The target is the molybdopterin synthase sulfur carrier subunit from Apocrita.

Target sequence: MDKINTEVKITILFFAKARELTGHKEYKIYVPREISSVDLLDKIVHTFKLESIHNQIILSVNEEFVIPNSTLVLTEKDKIAVIPPLSGA

Starting binder sequence: NDYELIVDILVDFDDVSESSEILVASVRLRPKTKKKKLYAQLEIRFENGTFNAELMLINLKTGEEYTDPDDDLSKDSARILFNSFKSALERLQ

Backbone model:
Amino acid sequence: MDKINTEVKITILFFAKARELTGHKEYKIYVPREISSVDLLDKIVHTFKLESIHNQIILSVNEEFVIPNSTLVLTEKDKIAVIPPLSGA
Amino acid sequence: NDYELIVDILVDFDDVSESSEILVASVRLRPKTKKKKLYAQLEIRFENGTFNAELMLINLKTGEEYTDPDDDLSKDSARILFNSFKSALERLQ
């Protein structure tokens, strides 16, 4: 009951190395509707075993780069992109 | 501003249909000064009925290269990847 009101089912898209490591192009998961960018990344990394690239992942929400240490308010229509390393950044 | 961002959208993602191979869009980040060492590029191509992407990063000081292809993308996935990566590069500009 509380889980349904506080969580949202979002679509995660995995690209390139992230797709290779997870074996998925797309996966839907439940996450807290209000979540920090750090916590969202941690949840994705743990859920999909992406620890090897954790510090190098670029996240986007609906085609916009996620600013580090930001708070996100998510909806079921949101698409989260997991894009592998931007080295040198 | 030490970086130049070059965005080329050559064909609308929605208008690719019958080409045997075509470059659809690219985004490139390259230094404007010798202080900066990063070159970054994402190319989106349409070939054989599907979209393909190639990410390339070069450390211009050391010559180290990273390339990461992504094949068999849907139109929507290719658009999402392109715009997401472009957004990330805009932050470095």

All structures and effects on binding described here come from computation, so they are plausible estimates rather than measurements.

## Step 1: Position 70

Binder Asp70, in the fifth strand, is mutated to Tyr. The aspartate lies against target Phe15 and Ala16, hydrogen-bonds to the Ala16 backbone and forms a salt bridge with target Arg19.

The mutation is predicted to impair binding severely, and the starting design is kept. The variant cannot be placed reliably on the target, probably because a bulky, neutral ring cannot reproduce the close polar contacts of a small carboxylate.

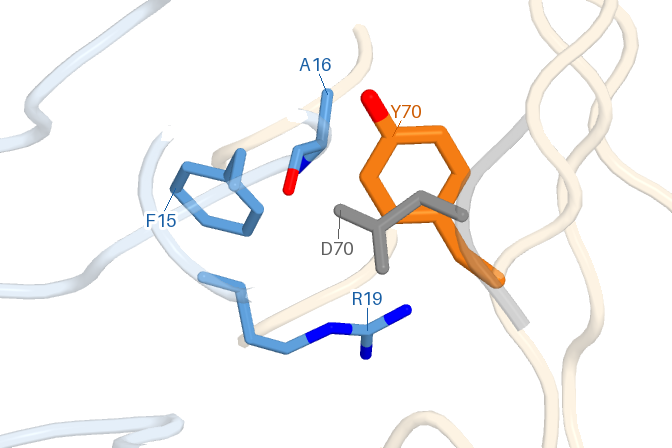
Binder Asp70 to Tyr, with the old side chain in gray, the new one in orange, and target Phe15, Ala16 and Arg19 in blue. Each close-up shows one of several predicted models, with close polar atoms joined by dashes; the description keeps to bonds found in a majority of the models.

## Step 2: Position 77

Ser77, which touches target Phe15 from the binder's helix, is mutated to Glu.

The variant comes out ahead in the prediction and becomes the best design so far. Glu77 keeps the Phe15 contact and adds a salt bridge to target Arg19, suggesting that a longer, acidic side chain suits this basic patch. Elsewhere, binder Arg79 pairs with target Glu63 and binder Phe85 meets target Ile58, while the backbone of binder Asp71 loses its hydrogen bond to Arg19.

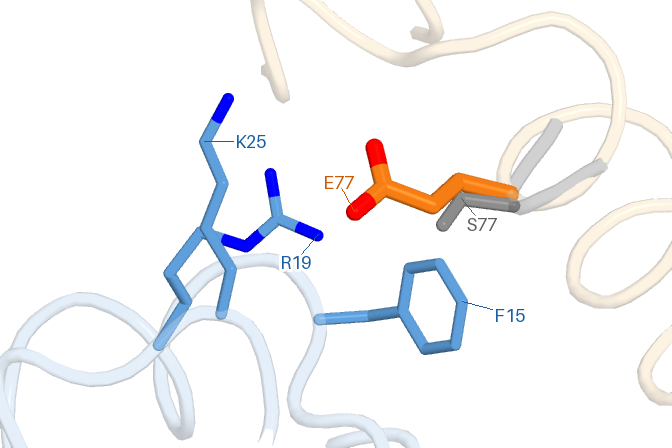
Ser77 to Glu, beside target Phe15, Arg19 and Lys25.

## Step 3: Positions 38, 66, 73 and 81

The binder mutations are Leu38 to Ala, Tyr66 to Ile, Leu73 to Val and Leu81 to Lys. Leu38 has no lasting target contact, Tyr66 touches target Pro85, Leu73 touches target Phe15, and Leu81 rests on target Phe15 and Ile83.

The modelled interface deteriorates sharply, and the set is dropped. No dependable binding mode remains. Placing a charged lysine against hydrophobic residues is a plausible cause, although the other mutations may contribute.

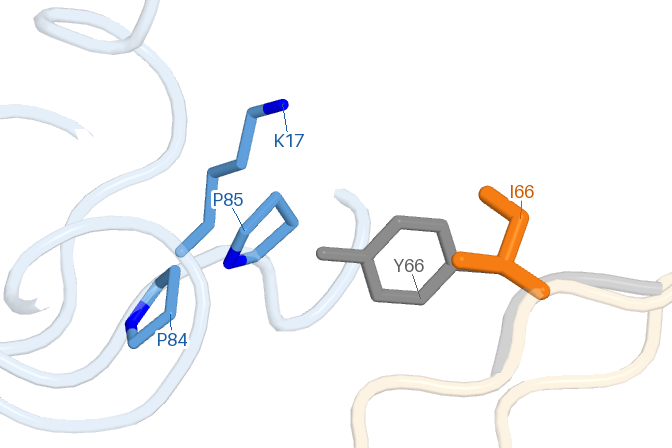
Tyr66 to Ile, overlaid on the earlier design's pose, with target Lys17, Pro84 and Pro85.

## Step 4: Positions 84 and 85

Neighbors in the binder's helix change together, Ser84 to Gln and Phe85 to Asn. Ser84 hydrogen-bonds to target Ser60, and Phe85 lies against target Ile58 and Leu86.

The pair is expected to reduce affinity greatly and is discarded. The binder's placement becomes uncertain. Glutamine may be too long for the serine's site, and asparagine offers little hydrophobic surface, but this step cannot separate the two effects.

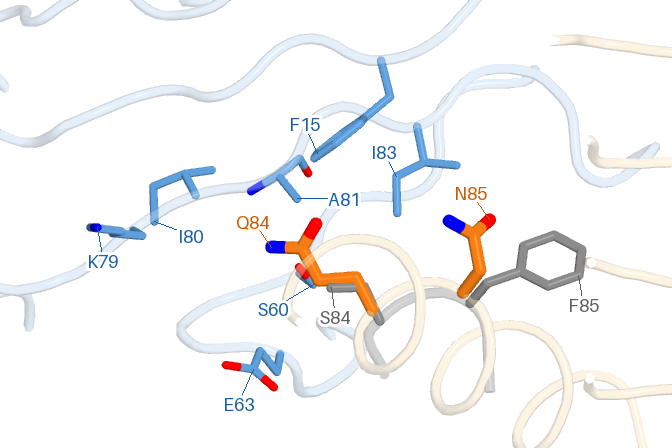
Ser84 to Gln and Phe85 to Asn, overlaid on the earlier pose, near target Ser60, Glu63, Ala81 and Ile83.

## Step 5: Positions 57, 73, 77 and 81

This step mutates binder Leu57 to Pro, Leu73 to Tyr, Glu77 to Asn and Leu81 to Val. Leu57 contacts target Leu86 and Ser87. The others all touch target Phe15, with Glu77 also bridging to target Arg19 and Leu81 reaching target Ile83.

The variant comes out far behind in the prediction and is set aside. It yields no trustworthy complex. Proline may disrupt the fourth strand, and losing the charge at 77 or shortening residue 81 could add to the cost.

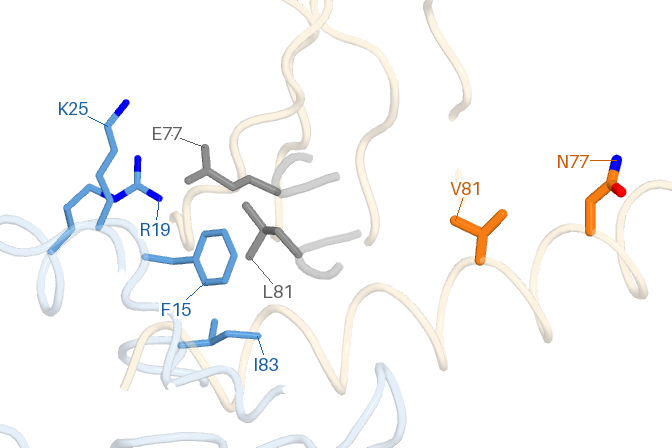
Glu77 to Asn and Leu81 to Val, overlaid on the earlier pose, with target Phe15, Arg19, Lys25 and Ile83.

## Step 6: Positions 81 and 91

The binder's helix receives Leu81 to Phe and Arg91 to His. Leu81 sits against target Phe15 and Ile83, and Arg91 against target Phe65 and Ile67.

Together they are expected to enhance affinity, and both join Glu77 in the best design so far. Each new ring keeps its predecessor's partners. Binder Leu92 gains contact with target Leu86, while Glu77 eases away from target Phe15. Flat rings may fit these hydrophobic patches more closely, though neither mutation can be credited alone.

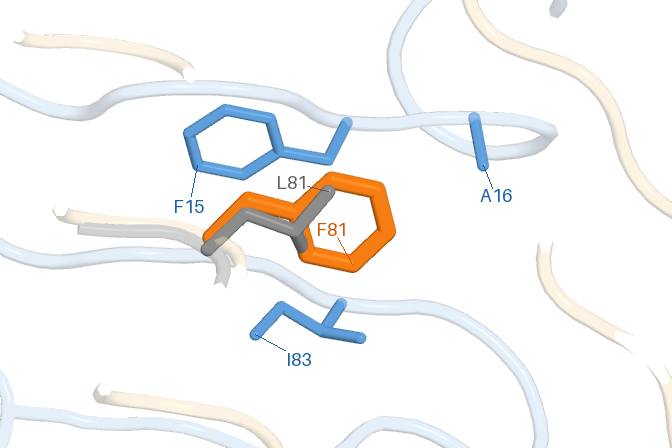
Leu81 to Phe, beside target Phe15, Ala16 and Ile83.

## Step 7: Position 72

Binder Asp72, whose backbone hydrogen-bonds to target Lys25 from the fifth strand, is mutated to Gly.

Predicted binding is about the same, so Asp72 stays. Glycine makes the same bond, although binder Leu89 loses contact with target Leu86. Because the bond uses the main chain, the side chain is probably dispensable.

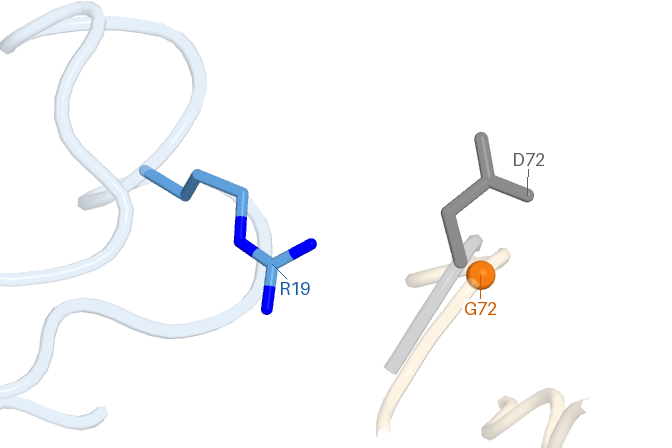
Asp72 to Gly, with target Arg19.

## Step 8: Position 84

Binder Ser84, the hydrogen-bond partner of target Ser60, is mutated to Gln, this time alone.

The modelled interface deteriorates drastically, and serine is retained. The complex is no longer well defined, so this mutation is damaging even with Phe85 intact. Glutamine can also form hydrogen bonds, which points to its size or geometry as the likely problem.

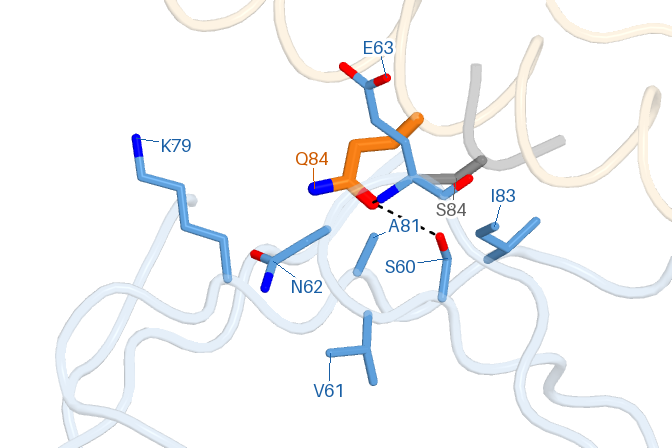
Ser84 to Gln, near target Ser60, Glu63, Ala81 and Ile83.

## Step 9: Position 48

Asn48, in a binder loop with no stable target contact, is mutated to Gly.

The variant comes out level in the prediction and is not adopted. Gly48 also stays clear of the target, which may explain the tolerance. A contact between binder Tyr66 and target Pro85 disappears at no evident cost.

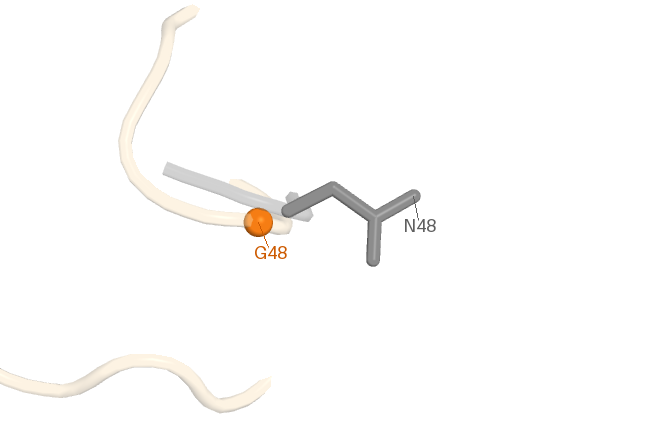
Asn48 to Gly, with no target residue close enough to draw.

## Step 10: Position 13

Binder Phe13, another loop residue without a lasting partner on the target, is mutated to Pro.

Expected affinity is essentially unchanged, and Phe13 remains. Proline adds no contact, and the loop apparently accommodates its restricted backbone.

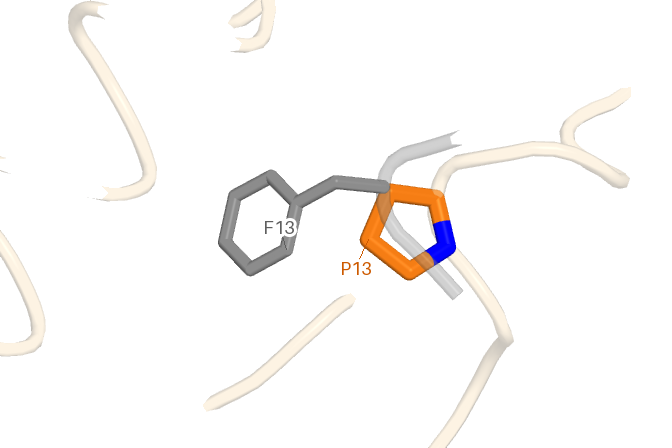
Phe13 to Pro, with no target residue nearby.

## Step 11: Positions 68, 80, 84 and 87

The binder mutations are Asp68 to Ser, Ile80 to Val, Ser84 to Asn and Ser87 to Lys. Asp68 touches target Ala16 and Lys17 and hydrogen-bonds to the Lys17 backbone. Ile80 meets target Leu13, Phe15 and Glu63, and Ser84 bonds to target Ser60. Ser87 lies against target Glu64 and Phe65, bonding to the latter's backbone.

The combination is predicted to impair binding heavily and is rejected. No settled arrangement emerges. Several short-range hydrogen bonds are at risk together, and enlarging residue 84 is a suspect in light of step 8.

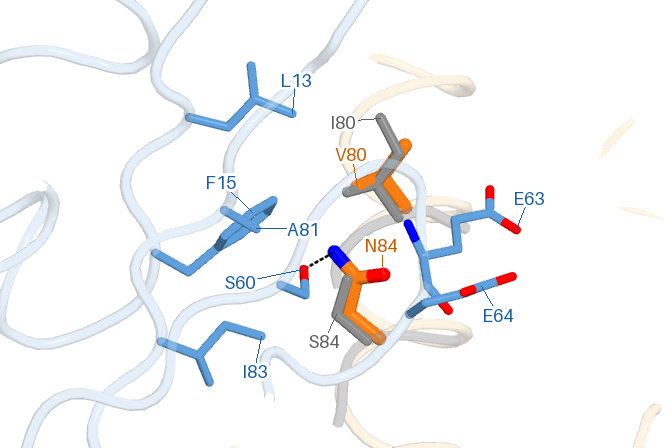
Ser84 to Asn and Ile80 to Val, near target Leu13, Phe15, Ser60 and Glu63.

## Step 12: Position 56

Met56, in the binder's fourth strand, is mutated to Arg. The methionine does not consistently touch the target.

The modelled interface holds steady, and the mutation is not carried forward. Arginine finds no target partner either, so its charge presumably lies outside the interface.

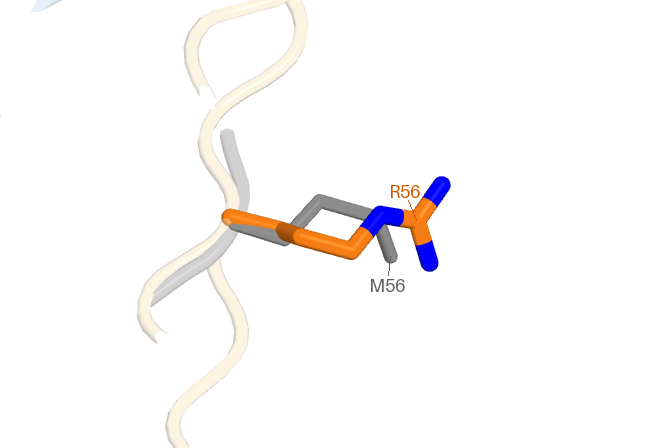
Met56 to Arg, with no target residue within drawing range.

## Step 13: Position 77

Binder Glu77 is mutated to Ile. In the best design so far, this glutamate only grazes target Phe15 and Lys25.

The mutation is expected to reduce affinity greatly, so Glu77 stays. The binder loses any reliable placement, which such faint contacts do not explain. Longer-range attraction to target Arg19 and Lys25 may matter. Since neutral serine serves in the starting design, the branched, hydrophobic shape of isoleucine may also be unsuitable.

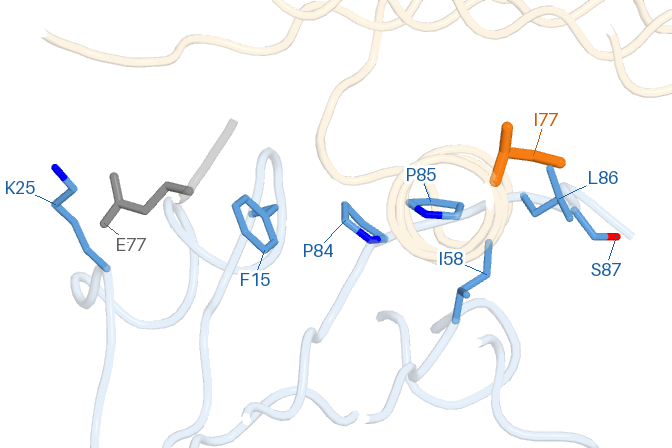
Glu77 to Ile, overlaid on the earlier pose, with target residues including Phe15 and Lys25.

## Step 14: Positions 6, 45, 72 and 85

This step mutates binder Ile6 to Thr, Arg45 to Trp, Asp72 to Gly and Phe85 to Tyr. The first two are strand residues with no regular target contact. The Asp72 backbone bonds to target Lys25, and Phe85 touches target Ile58.

The prediction shows little difference, and none of the mutations is kept. Gly72 preserves the backbone bond, Tyr85 reaches target Ile83 and Leu86 as well as Ile58, and binder Glu77 regains target Phe15. The added contacts either contribute little or are offset by the other changes.

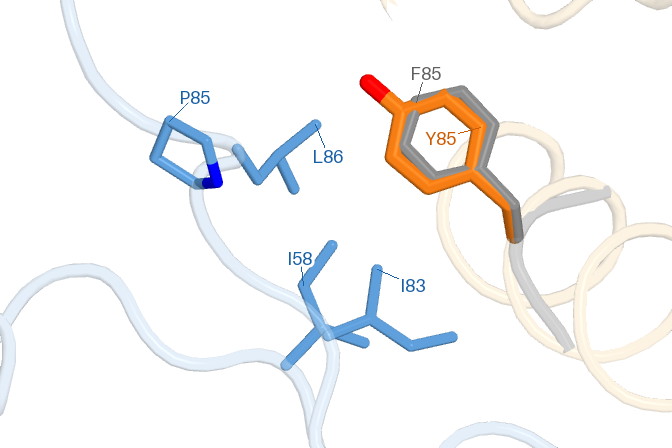
Phe85 to Tyr, beside target Ile58, Ile83, Pro85 and Leu86.

## Step 15: Positions 8, 68, 77 and 81

The binder receives Asp8 to Asn, Asp68 to Tyr, Glu77 to Phe and Phe81 to Leu. Asp8 has no stable target partner, while Asp68 touches target Ala16 and Lys17 and bonds to the Lys17 backbone. Glu77 brushes target Phe15 and Lys25, and Phe81 covers target Phe15 and Ile83.

The variant falls far behind in the prediction and is dropped. Its position on the target is unresolved. Leucine is tolerated at 81 in earlier designs, so replacing the acids at 68 and 77 with large rings is the likelier cause.

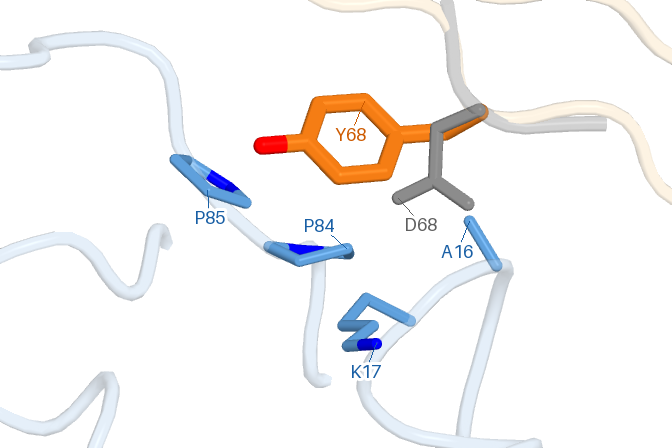
Asp68 to Tyr, overlaid on the earlier pose, with target Ala16, Lys17, Pro84 and Pro85.

## Step 16: Positions 55, 70, 81 and 83

The binder mutations are Leu55 to Val, Asp70 to Val, Phe81 to Arg and Asn83 to Leu. Leu55 lightly touches target Pro84 and Pro85, and Asp70 engages target Phe15, Ala16 and Arg19. Phe81 rests on target Phe15 and Ile83, and Asn83 hydrogen-bonds to target Glu63.

These changes are predicted to impair binding severely and are discarded. No credible complex is found. A reasonable reading is mismatched chemistry: polar partners become hydrophobic at 70 and 83, while a charge arrives at a hydrophobic patch at 81.

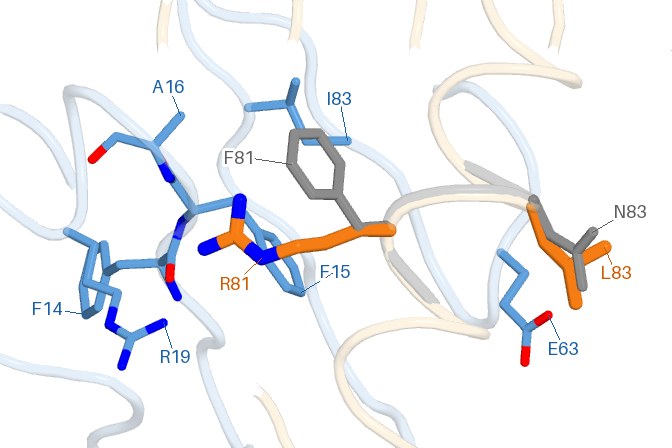
Phe81 to Arg and Asn83 to Leu, overlaid on the earlier pose, near target Phe15, Arg19, Glu63 and Ile83.

## Step 17: Positions 22, 57, 85 and 92

This step mutates binder Ile22 to Val, Leu57 to Gly, Phe85 to Tyr and Leu92 to Met. Ile22, in the second strand, has no lasting target contact. Leu57 and Leu92 both touch target Leu86, and Phe85 touches target Ile58.

The modelled interface improves, and all four mutations enter the best design so far. Val22 remains out of contact, Gly57 only skims Leu86, Met92 keeps hold of it, and Tyr85 spans target Ile58, Ile83 and Leu86. Binder Tyr66 trades target Pro85 for Leu86, Ser87 and Gly88. Removing the side chain at 57 may let the target's tail settle differently. Tyr85 makes the same contacts in step 14 without a net gain, so the credit belongs to the combination.

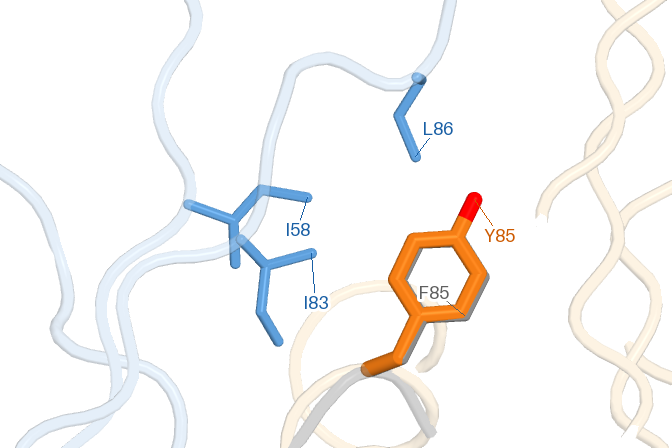
Phe85 to Tyr, beside target Ile58, Ile83 and Leu86.

## Step 18: Position 84

Binder Ser84, still hydrogen-bonded to target Ser60, is mutated to Lys.

The mutation is expected to reduce affinity sharply, and serine stays. The binder again lacks a dependable placement. Like glutamine, lysine is probably too long for this site, even with acidic target Glu63 nearby.

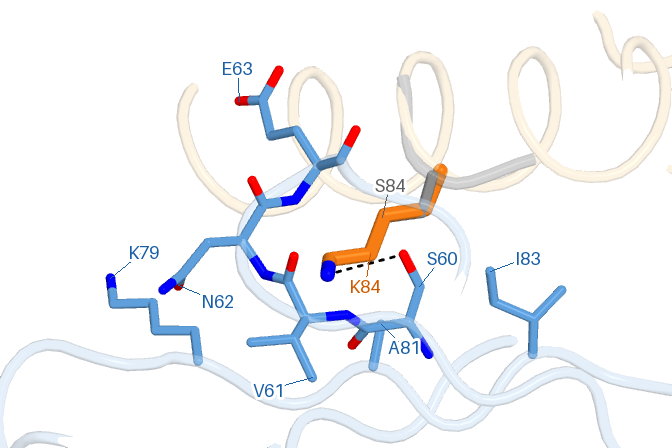
Ser84 to Lys, near target Ser60, Glu63, Ala81 and Ile83.

## The resulting design

The best design overall comes from step 17 and is far ahead of the start in the prediction. It carries Ile22 to Val, Leu57 to Gly, Ser77 to Glu, Leu81 to Phe, Phe85 to Tyr, Arg91 to His and Leu92 to Met.

Final binder sequence: NDYELIVDILVDFDDVSESSEVLVASVRLRPKTKKKKLYAQLEIRFENGTFNAELMGINLKTGEEYTDPDDDLSKDEARIFFNSYKSALEHMQ

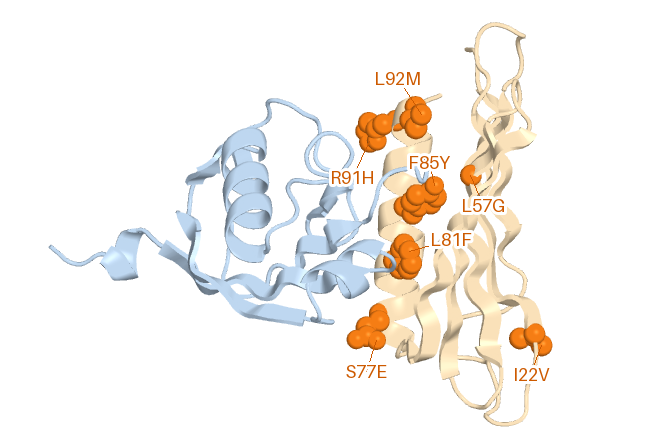
The final complex, with the target in pale blue, the binder in pale orange and side chains that differ from the start as orange spheres.

## What this target wants

The predictions favor a binder helix that covers the target's hydrophobic surface with nonpolar and aromatic side chains. Ile80 and Phe81 meet target Phe15, Tyr85 and Met92 meet target Leu86, and Ala88 and His91 meet target Phe65. Small polar residues lie among them: Ser84 bonds to target Ser60, Asn83 to target Glu63, and Ser87 to the target's Phe65 backbone. Outside the helix, binder Tyr66 holds the target's tail through packing and hydrogen bonds to its backbone.

Near target Lys17, Arg19 and Lys25, the predictions favor acids at binder positions 68, 70 and 77, with Glu77 pairing with Lys25 in the final model. Single mutations at binder positions 13, 48, 56 and 72 make little difference.

The clearest things to avoid, each tested alone, are a long side chain at binder position 84, tyrosine at 70 and isoleucine at 77. A positive charge at 81 also appears unfavorable for predicted binding, although that evidence comes only from combined mutations.